The binder covers a patch on a NADAR family protein from Paracoccaceae: the exposed face of a helix, the loop leading into it, and a neighbouring strand.

Target sequence: MSDVRFHGANGQFGFLSNFSDHGFMHEGIRWATVEHFYQASKFNDPVSIINISQCETPALAKHLGGRTAGIRADWHDVRLSVMRTGVLLKFQQNKEIAEKLCKITGDIVEVSKDDAFWGAGIDGNGENNLGKILMEARQRICDQ

Starting binder, a 63-residue minibinder: MSMTLSEAKAEIRERFKDLEIGSPEYREALAEFLRERNPGKSDEEIRRGVDAYVRYFQREARQ

This is the structural model for those sequences.
Amino acid sequence: MSDVRFHGANGQFGFLSNFSDHGFMHEGIRWATVEHFYQASKFNDPVSIINISQCETPALAKHLGGRTAGIRADWHDVRLSVMRTGVLLKFQQNKEIAEKLCKITGDIVEVSKDDAFWGAGIDGNGENNLGKILMEARQRICDQ
Amino acid sequence: MSMTLSEAKAEIRERFKDLEIGSPEYREALAEFLRERNPGKSDEEIRRGVDAYVRYFQREARQ
Repeated sequence: MSDVRFHGANGQFGFLSNFSDHGFMHEGIRWATVEHFYQASKFNDPVSIINISQCETPALAKHLGGRTAGIRADWHDVRLSVMRTGVLLKFQQNKEIAEKLCKITGDIVEVSKDDAFWGAGIDGNGENNLGKILMEARQRICDQ
Repeated sequence: MSMTLSEAKAEIRERFKDLEIGSPEYREALAEFLRERNPGKSDEEIRRGVDAYVRYFQREARQ
């Protein structure tokens, strides 16, 4: 019924985080978290992709994805689509968190102070693209 | 070079199907394959990639 504000994978709404331990299959590959999928998708070479995908934690995947050379030239053009794909598959393939997502009827806001593109940003006026994508996933899954 | 993880997985599996996953021979062959397709990668990056593919295929074999 009410709006949800979340940050990080811990607590009541931690399942909304890209770091949550809710894996999925995409094109015959098992991905441990949305974060692994997102970070590996920055690259087109098999060495970078496998090294990121097999990181022990999503934090390591994020770190490695941020320091690996050779990011695909079109990354800024595709990163929204990549996030949409990963988020949708995560909830489609994990029924317990899909049910939790459907119980959220208000707006979903990722309250990262240092990320104005994915979250609310330092002043709360960020684009909240992760929150928007989560609400899009809710619409597709819960209206079925 | 442009290759998805799914494409790389399929090619590695087929090319090295006659070698035991993770054996010294498998690791050496996979390293050569990765070097040839990724000439800008350091030896450390290649070694990590070999280890990662071996873990991936071993985990998949266990279900």

In the starting design, binder helix 3 lies against the target helix, with Ala52, Tyr53 and Tyr56 around the target's Ile50. Binder helix 1 reaches target residues Glu27 to Trp31, and Lys41, in a binder loop, forms a salt bridge with the target's Asp45. Every structure and binding effect here is computed, not measured. Each mutant is compared with the template, the best design up to that point.

## Mutant 1: Ala52Ser

What Ala52Ser does to predicted binding is essentially nothing. The serine keeps alanine's packing on the target's Ile50 and Gln54 and adds a hydrogen bond to Asn51. Elsewhere, binder Met3 loses its backbone bond to the target's Asn44 and binder Tyr53 stops packing on Pro46, which may cancel the gain. The template is unchanged.

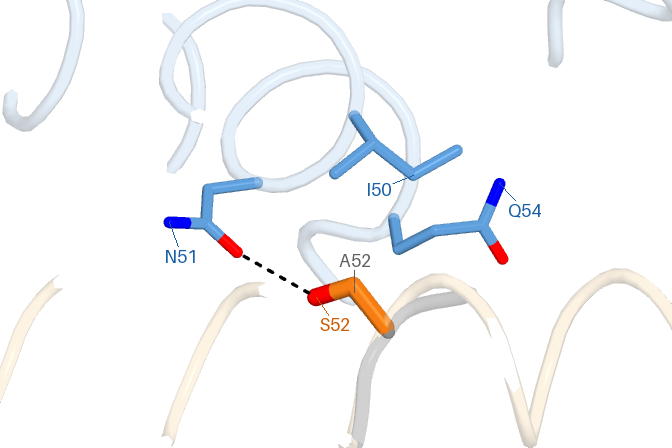
Ala52Ser beside Ile50, Asn51 and Gln54, with the old side chain gray, the new one orange and target residues blue. Dashes in these pictures mark polar contacts in a single prediction; the text counts only contacts that most of the models share.

## Mutant 2: Tyr53Val

As for Tyr53Val, the binder is predicted to bind worse. Tyrosine packs on the target's Pro46 and Ile50 and hydrogen-bonds to the Pro46 backbone, whereas valine reaches only Ile50. The pose shifts, and helix 1 loses its bonds to the target's Glu27 and Gly28. A short, branched side chain probably cannot fill the ring's space. The mutation is dropped.

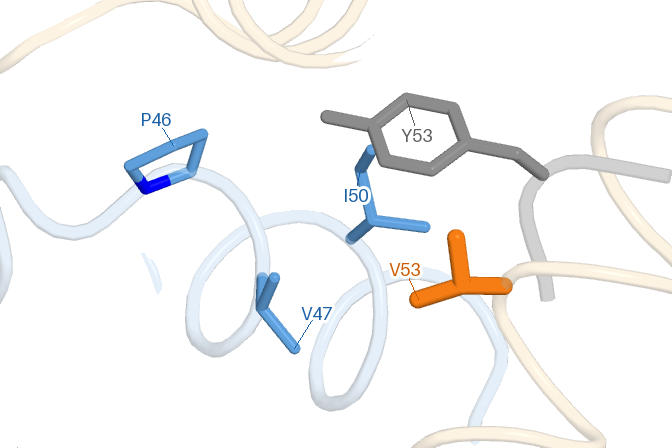
Tyr53Val with target residues Pro46, Val47 and Ile50.

## Mutant 3: Glu45Gln/Arg48Met/Tyr56His

What Glu45Gln/Arg48Met/Tyr56His produces is much weaker predicted binding. In the template, Glu45 and Arg48 only graze the target helix, while Tyr56 rests on its Ile50 and Gln54. The mutant has no reliable placement, so no new contacts can explain the loss or assign it to one mutation. The template stays.

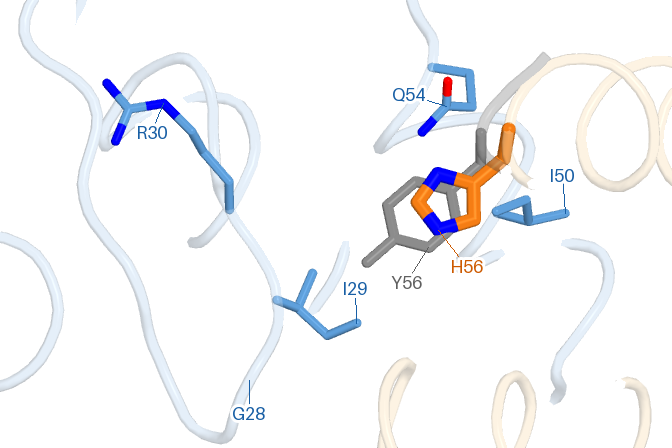
Tyr56His with target residues Gly28, Ile29, Arg30, Ile50 and Gln54.

## Mutant 4: Ser6Lys/Tyr53Leu

With Ser6Lys/Tyr53Leu, the binder is expected to grip the target far worse. The mutations replace both a serine bonded to the target's Glu27 backbone and the ring lying on Pro46 and Ile50. No dependable pose emerges, and either change could be responsible. Neither is kept.

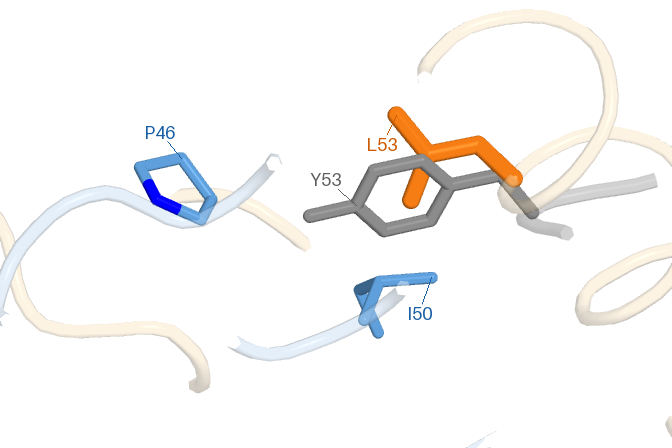
Tyr53Leu with target residues Pro46 and Ile50.

## Mutant 5: Met1Trp/Ser2Thr/Asn38Met

Met1Trp/Ser2Thr/Asn38Met does little to modelled binding. The binder's first two residues go from brushing the target to packing on it, Trp1 on Pro46 and Thr2 on Asn44. Met38 lies against the target's Asp45 and Pro46, where asparagine touched Pro46 and Val47. These loop contacts bring no net benefit, and the template stands.

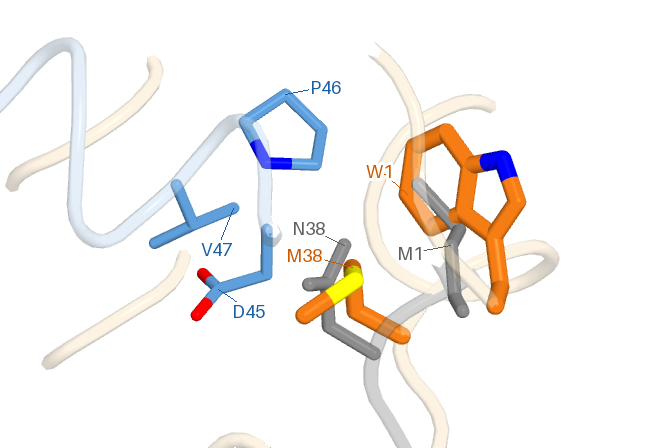
Asn38Met and Met1Trp with target residues Asp45, Pro46 and Val47.

## Mutant 6: Ser6Tyr

As for Ser6Tyr, the binder ends up with weaker predicted binding. Serine, on helix 1, hydrogen-bonds to the target's Glu27 backbone, but tyrosine scarcely meets that residue. Its hydroxyl probably sits too far out to replace the bond, and the ring finds no packing in return. Ser6 is retained.

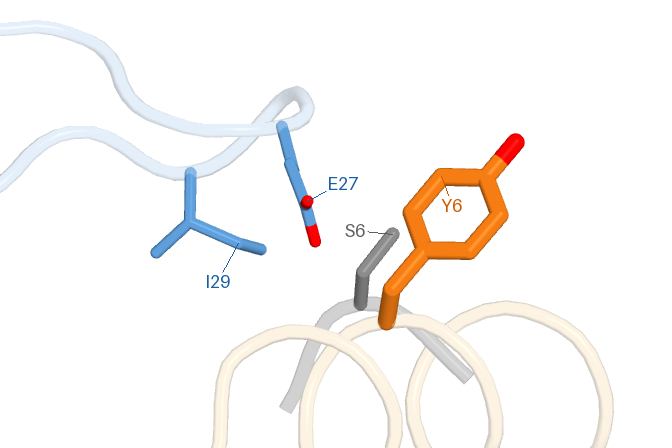
Ser6Tyr with target residues Glu27 and Ile29.

## Mutant 7: Glu45Lys/Arg48Lys/Tyr56Lys

Glu45Lys/Arg48Lys/Tyr56Lys produces far weaker computed binding. Helix 3 gains positive charge and trades its ring on the target's Ile50 and Gln54 for a flexible chain. Either could be costly, but without a trustworthy pose the cause remains open. The set is discarded.

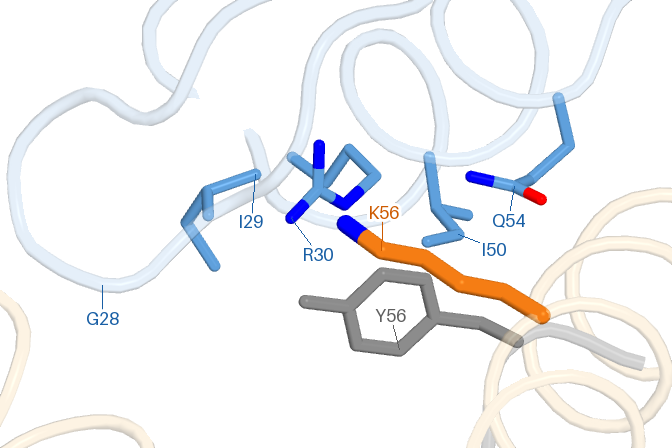
Tyr56Lys laid onto the template's pose, with target residues Gly28, Ile29, Arg30, Ile50 and Gln54.

## Mutant 8: Arg48His/Tyr53Met

With Arg48His/Tyr53Met, the predicted grip is much worse. Arg48 only skims the target's Asn51, while Tyr53 has substantial contact with Pro46 and Ile50. Flexible methionine may be a poor substitute for a flat ring, though the mutant cannot be placed reliably and the mutations are not separated. The template remains.

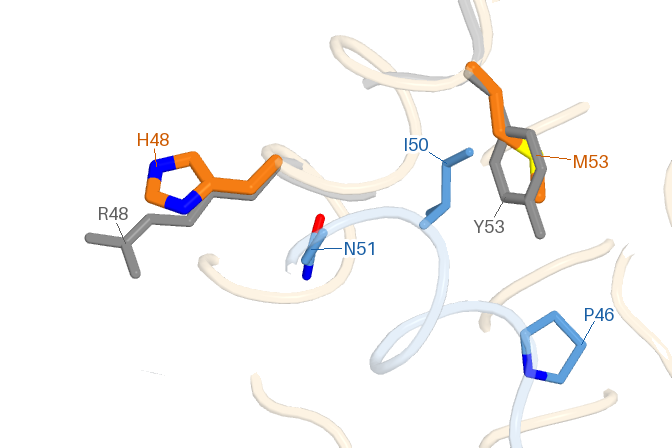
Tyr53Met and Arg48His with target residues Pro46, Ile50 and Asn51.

## Mutant 9: Lys41Asn/Arg48Val/Tyr53His

What Lys41Asn/Arg48Val/Tyr53His does to predicted binding is reduce it. Lys41 pairs with the target's Asp45, packs on Val47 and hydrogen-bonds to Ser48, a combination that short, neutral asparagine is unlikely to reproduce. Two helix 3 residues change too, and the pose is uncertain, so the cause is unresolved. None is carried forward.

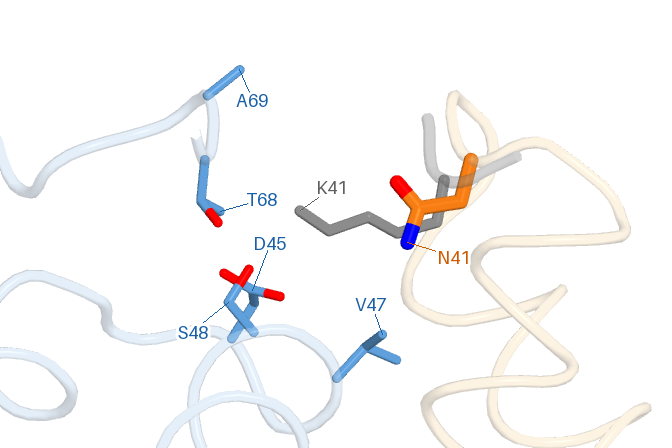
Lys41Asn laid onto the template's pose, with target residues Asp45, Val47, Ser48, Thr68 and Ala69.

## Mutant 10: Ser2Gln/Glu45Arg/Arg55Glu

As for Ser2Gln/Glu45Arg/Arg55Glu, the binder is expected to bind far worse. The original residues touch the target faintly or not consistently, and the mutant has no settled pose, so contacts offer no explanation. The two charge reversals might disturb helix 3 or its electrostatic fit. The template is kept.

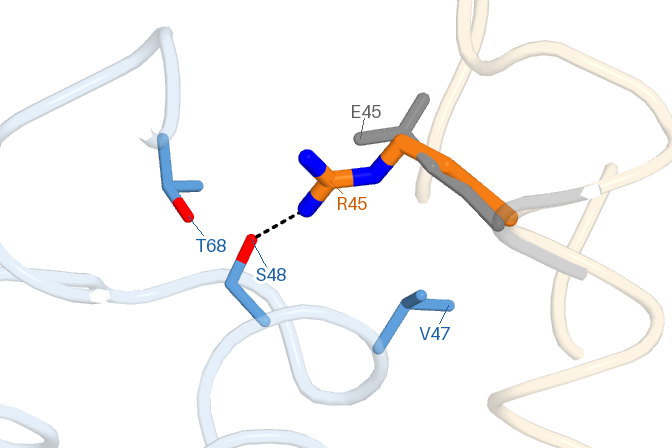
Glu45Arg with target residues Val47, Ser48 and Thr68.

## Mutant 11: Met3Arg

What Met3Arg produces is tighter predicted binding. Methionine's backbone bond to the target's Asn44 gives way to a glancing contact between arginine and Glu27. Binder Met1 now packs on the target's Trp31, Phe37 and Ala40, while Lys9 loses Gly28 and Ile29, and Tyr53 stops packing on Pro46. The gain may come from the repositioned N-terminus more than from arginine's own contact. This becomes the template.

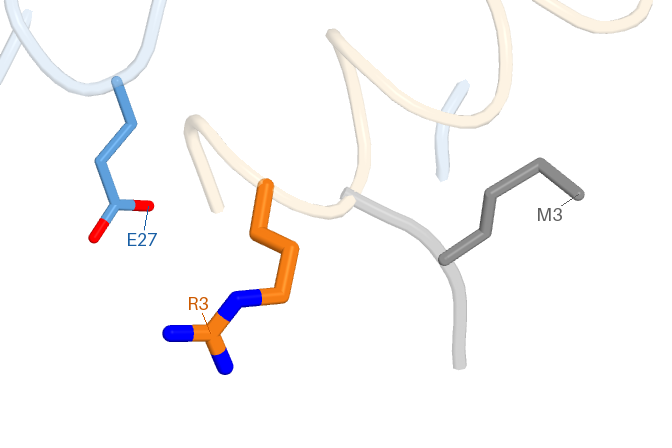
Met3Arg near the target's Glu27, with the old binder laid onto the new pose.

## Mutant 12: Gly49Ala/Ala52Ser/Arg55Lys

With Gly49Ala/Ala52Ser/Arg55Lys, the binder grips the modelled target better. Ala49 keeps glycine's backbone bond to the target's Asn51 and adds packing on Val47. Ser52 also bonds to Asn51, binder Arg48 now packs on it, and Lys55 makes no lasting contact. Alanine's methyl group plausibly fills a gap and steadies the helix, but it is not tested alone, and Ala52Ser by itself was neutral on the earlier template. All three are carried forward.

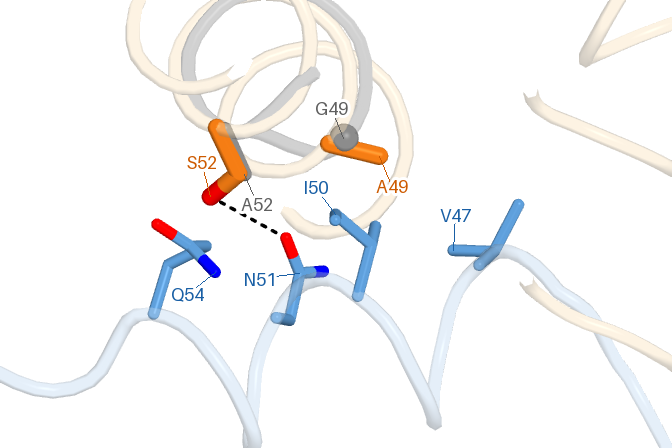
Ala52Ser and Gly49Ala with target residues Val47, Ile50, Asn51 and Gln54.

## Mutant 13: Lys9Ala/Glu45Leu/Tyr56Trp

Lys9Ala/Glu45Leu/Tyr56Trp leaves predicted binding about where it was. The larger ring at 56 reaches the target's Ile29 as well as Ile50 and Gln54, and Leu45 preserves the backbone bond to Asn51 seen in this template. Ala9 gives up a faint contact with Ile29, and binder Tyr53 loses its bond to Pro46. Gains and losses may balance, and the template does not change.

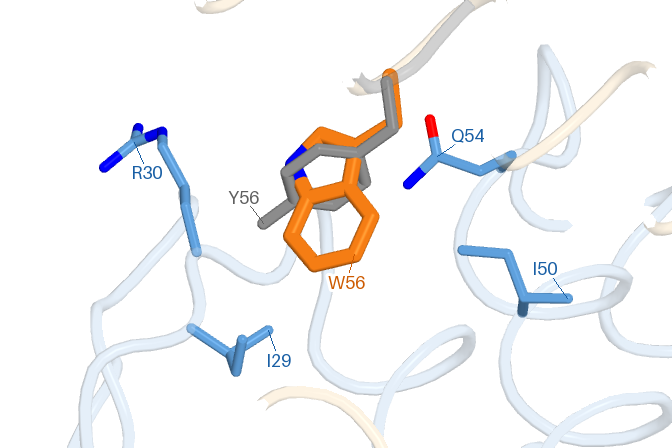
Tyr56Trp with target residues Ile29, Arg30, Ile50 and Gln54.

## Mutant 14: Arg48Met/Tyr56His

As for Arg48Met/Tyr56His, the binder ends up with better predicted binding. Methionine packs on the target's Asn51 as arginine did, without the charge. Histidine keeps the packing on Ile50 and Gln54 and adds a hydrogen bond to Gln54, suiting a partly polar site. Both mutations were in mutant 3, so that loss presumably reflects Glu45Gln or the earlier template. The pair joins the template.

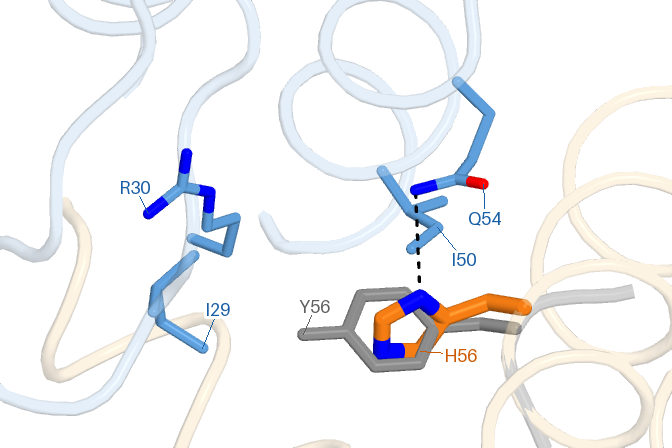
Tyr56His with target residues Ile29, Arg30, Ile50 and Gln54.

## Mutant 15: Glu45Lys/Ser52Glu/Arg59Leu

What Glu45Lys/Ser52Glu/Arg59Leu produces is far weaker computed binding. In the template, Glu45's backbone and Ser52 bond to the target's Asn51, and Arg59 bonds to Gln54. Glutamate may be too large and charged for the close fit at 52, but with three changes and no credible pose, that is conjecture. All are dropped.

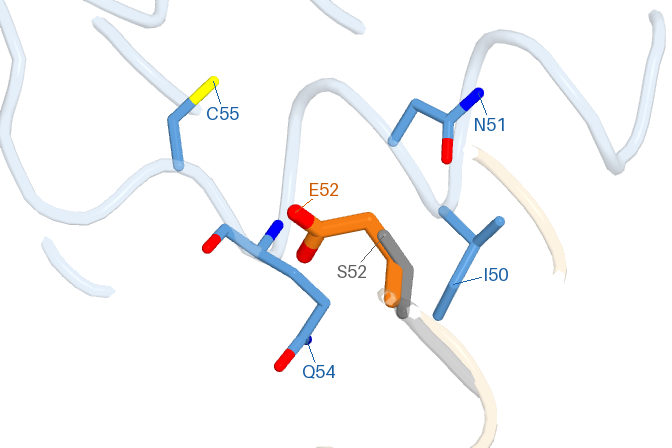
Ser52Glu laid onto the template's pose, with target residues Ile50, Asn51, Gln54 and Cys55.

## Mutant 16: Arg3Met/Tyr53Phe/Arg59Tyr

With Arg3Met/Tyr53Phe/Arg59Tyr, the binder is predicted to grip the target better. Phe53 stays on the target's Ile50 without tyrosine's bond to Pro46, suggesting that the ring matters more than the hydroxyl. Tyr59 exchanges arginine's bond to Gln54 for packing on the target's Arg30.

Restored Met3 touches the target only lightly, and Met1 loses its packing. Meanwhile binder Leu5 gains the target's Pro46, Lys9 bonds to Gly28 again, and His56 reaches Ile29. No single mutation can be credited, and all three are kept.

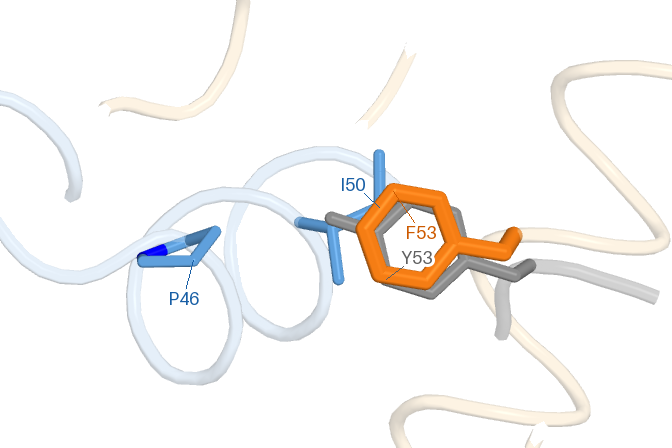
Tyr53Phe with target residues Pro46 and Ile50.

## The final design

Mutant 16 is the best design overall, with much stronger predicted binding than the start and a confidently modelled interface. It carries Arg48Met/Gly49Ala/Ala52Ser/Tyr53Phe/Arg55Lys/Tyr56His/Arg59Tyr, all on helix 3.

Final sequence: MSMTLSEAKAEIRERFKDLEIGSPEYREALAEFLRERNPGKSDEEIRMAVDSFVKHFQYEARQ

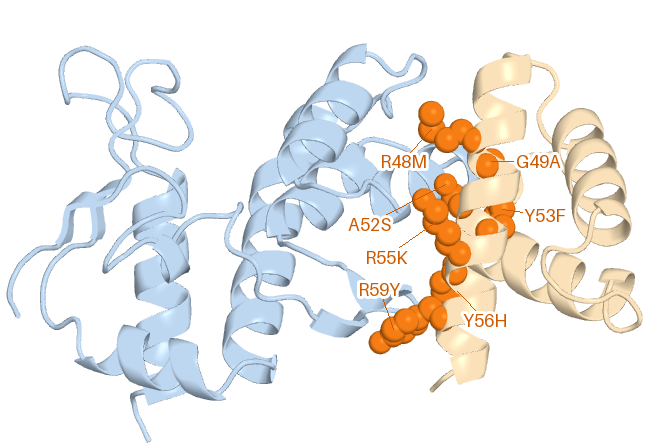
The final complex, with the target pale blue, the binder pale orange and side chains that differ from the start as orange spheres.

## What this target wants

The predictions favor nonpolar cover for the target's Ile29, Pro46, Val47 and Ile50, bordered by hydrogen bonds. Binder Leu5 and a six-membered aromatic ring at 53 supply much of that cover. Small residues fit against the target helix, with Ala49 on Val47 and Ser52 bonding to Asn51, which Met48 also covers. Rings suit binder positions 56 and 59, with histidine on the target's Ile29 and Ile50 and tyrosine on Arg30. At the edges, the favored design keeps Lys41 paired with the target's Asp45 and Lys9 bonded to its Gly28 backbone.

The clearest things to avoid are valine at binder position 53 and tyrosine at 6, each of which weakens predicted binding alone. Leucine, methionine or histidine at 53, positive charge at 45, asparagine at 41, glutamate at 52 and lysine at 56 also appear only in poorer mutants, but always alongside other mutations, so those warnings are less certain.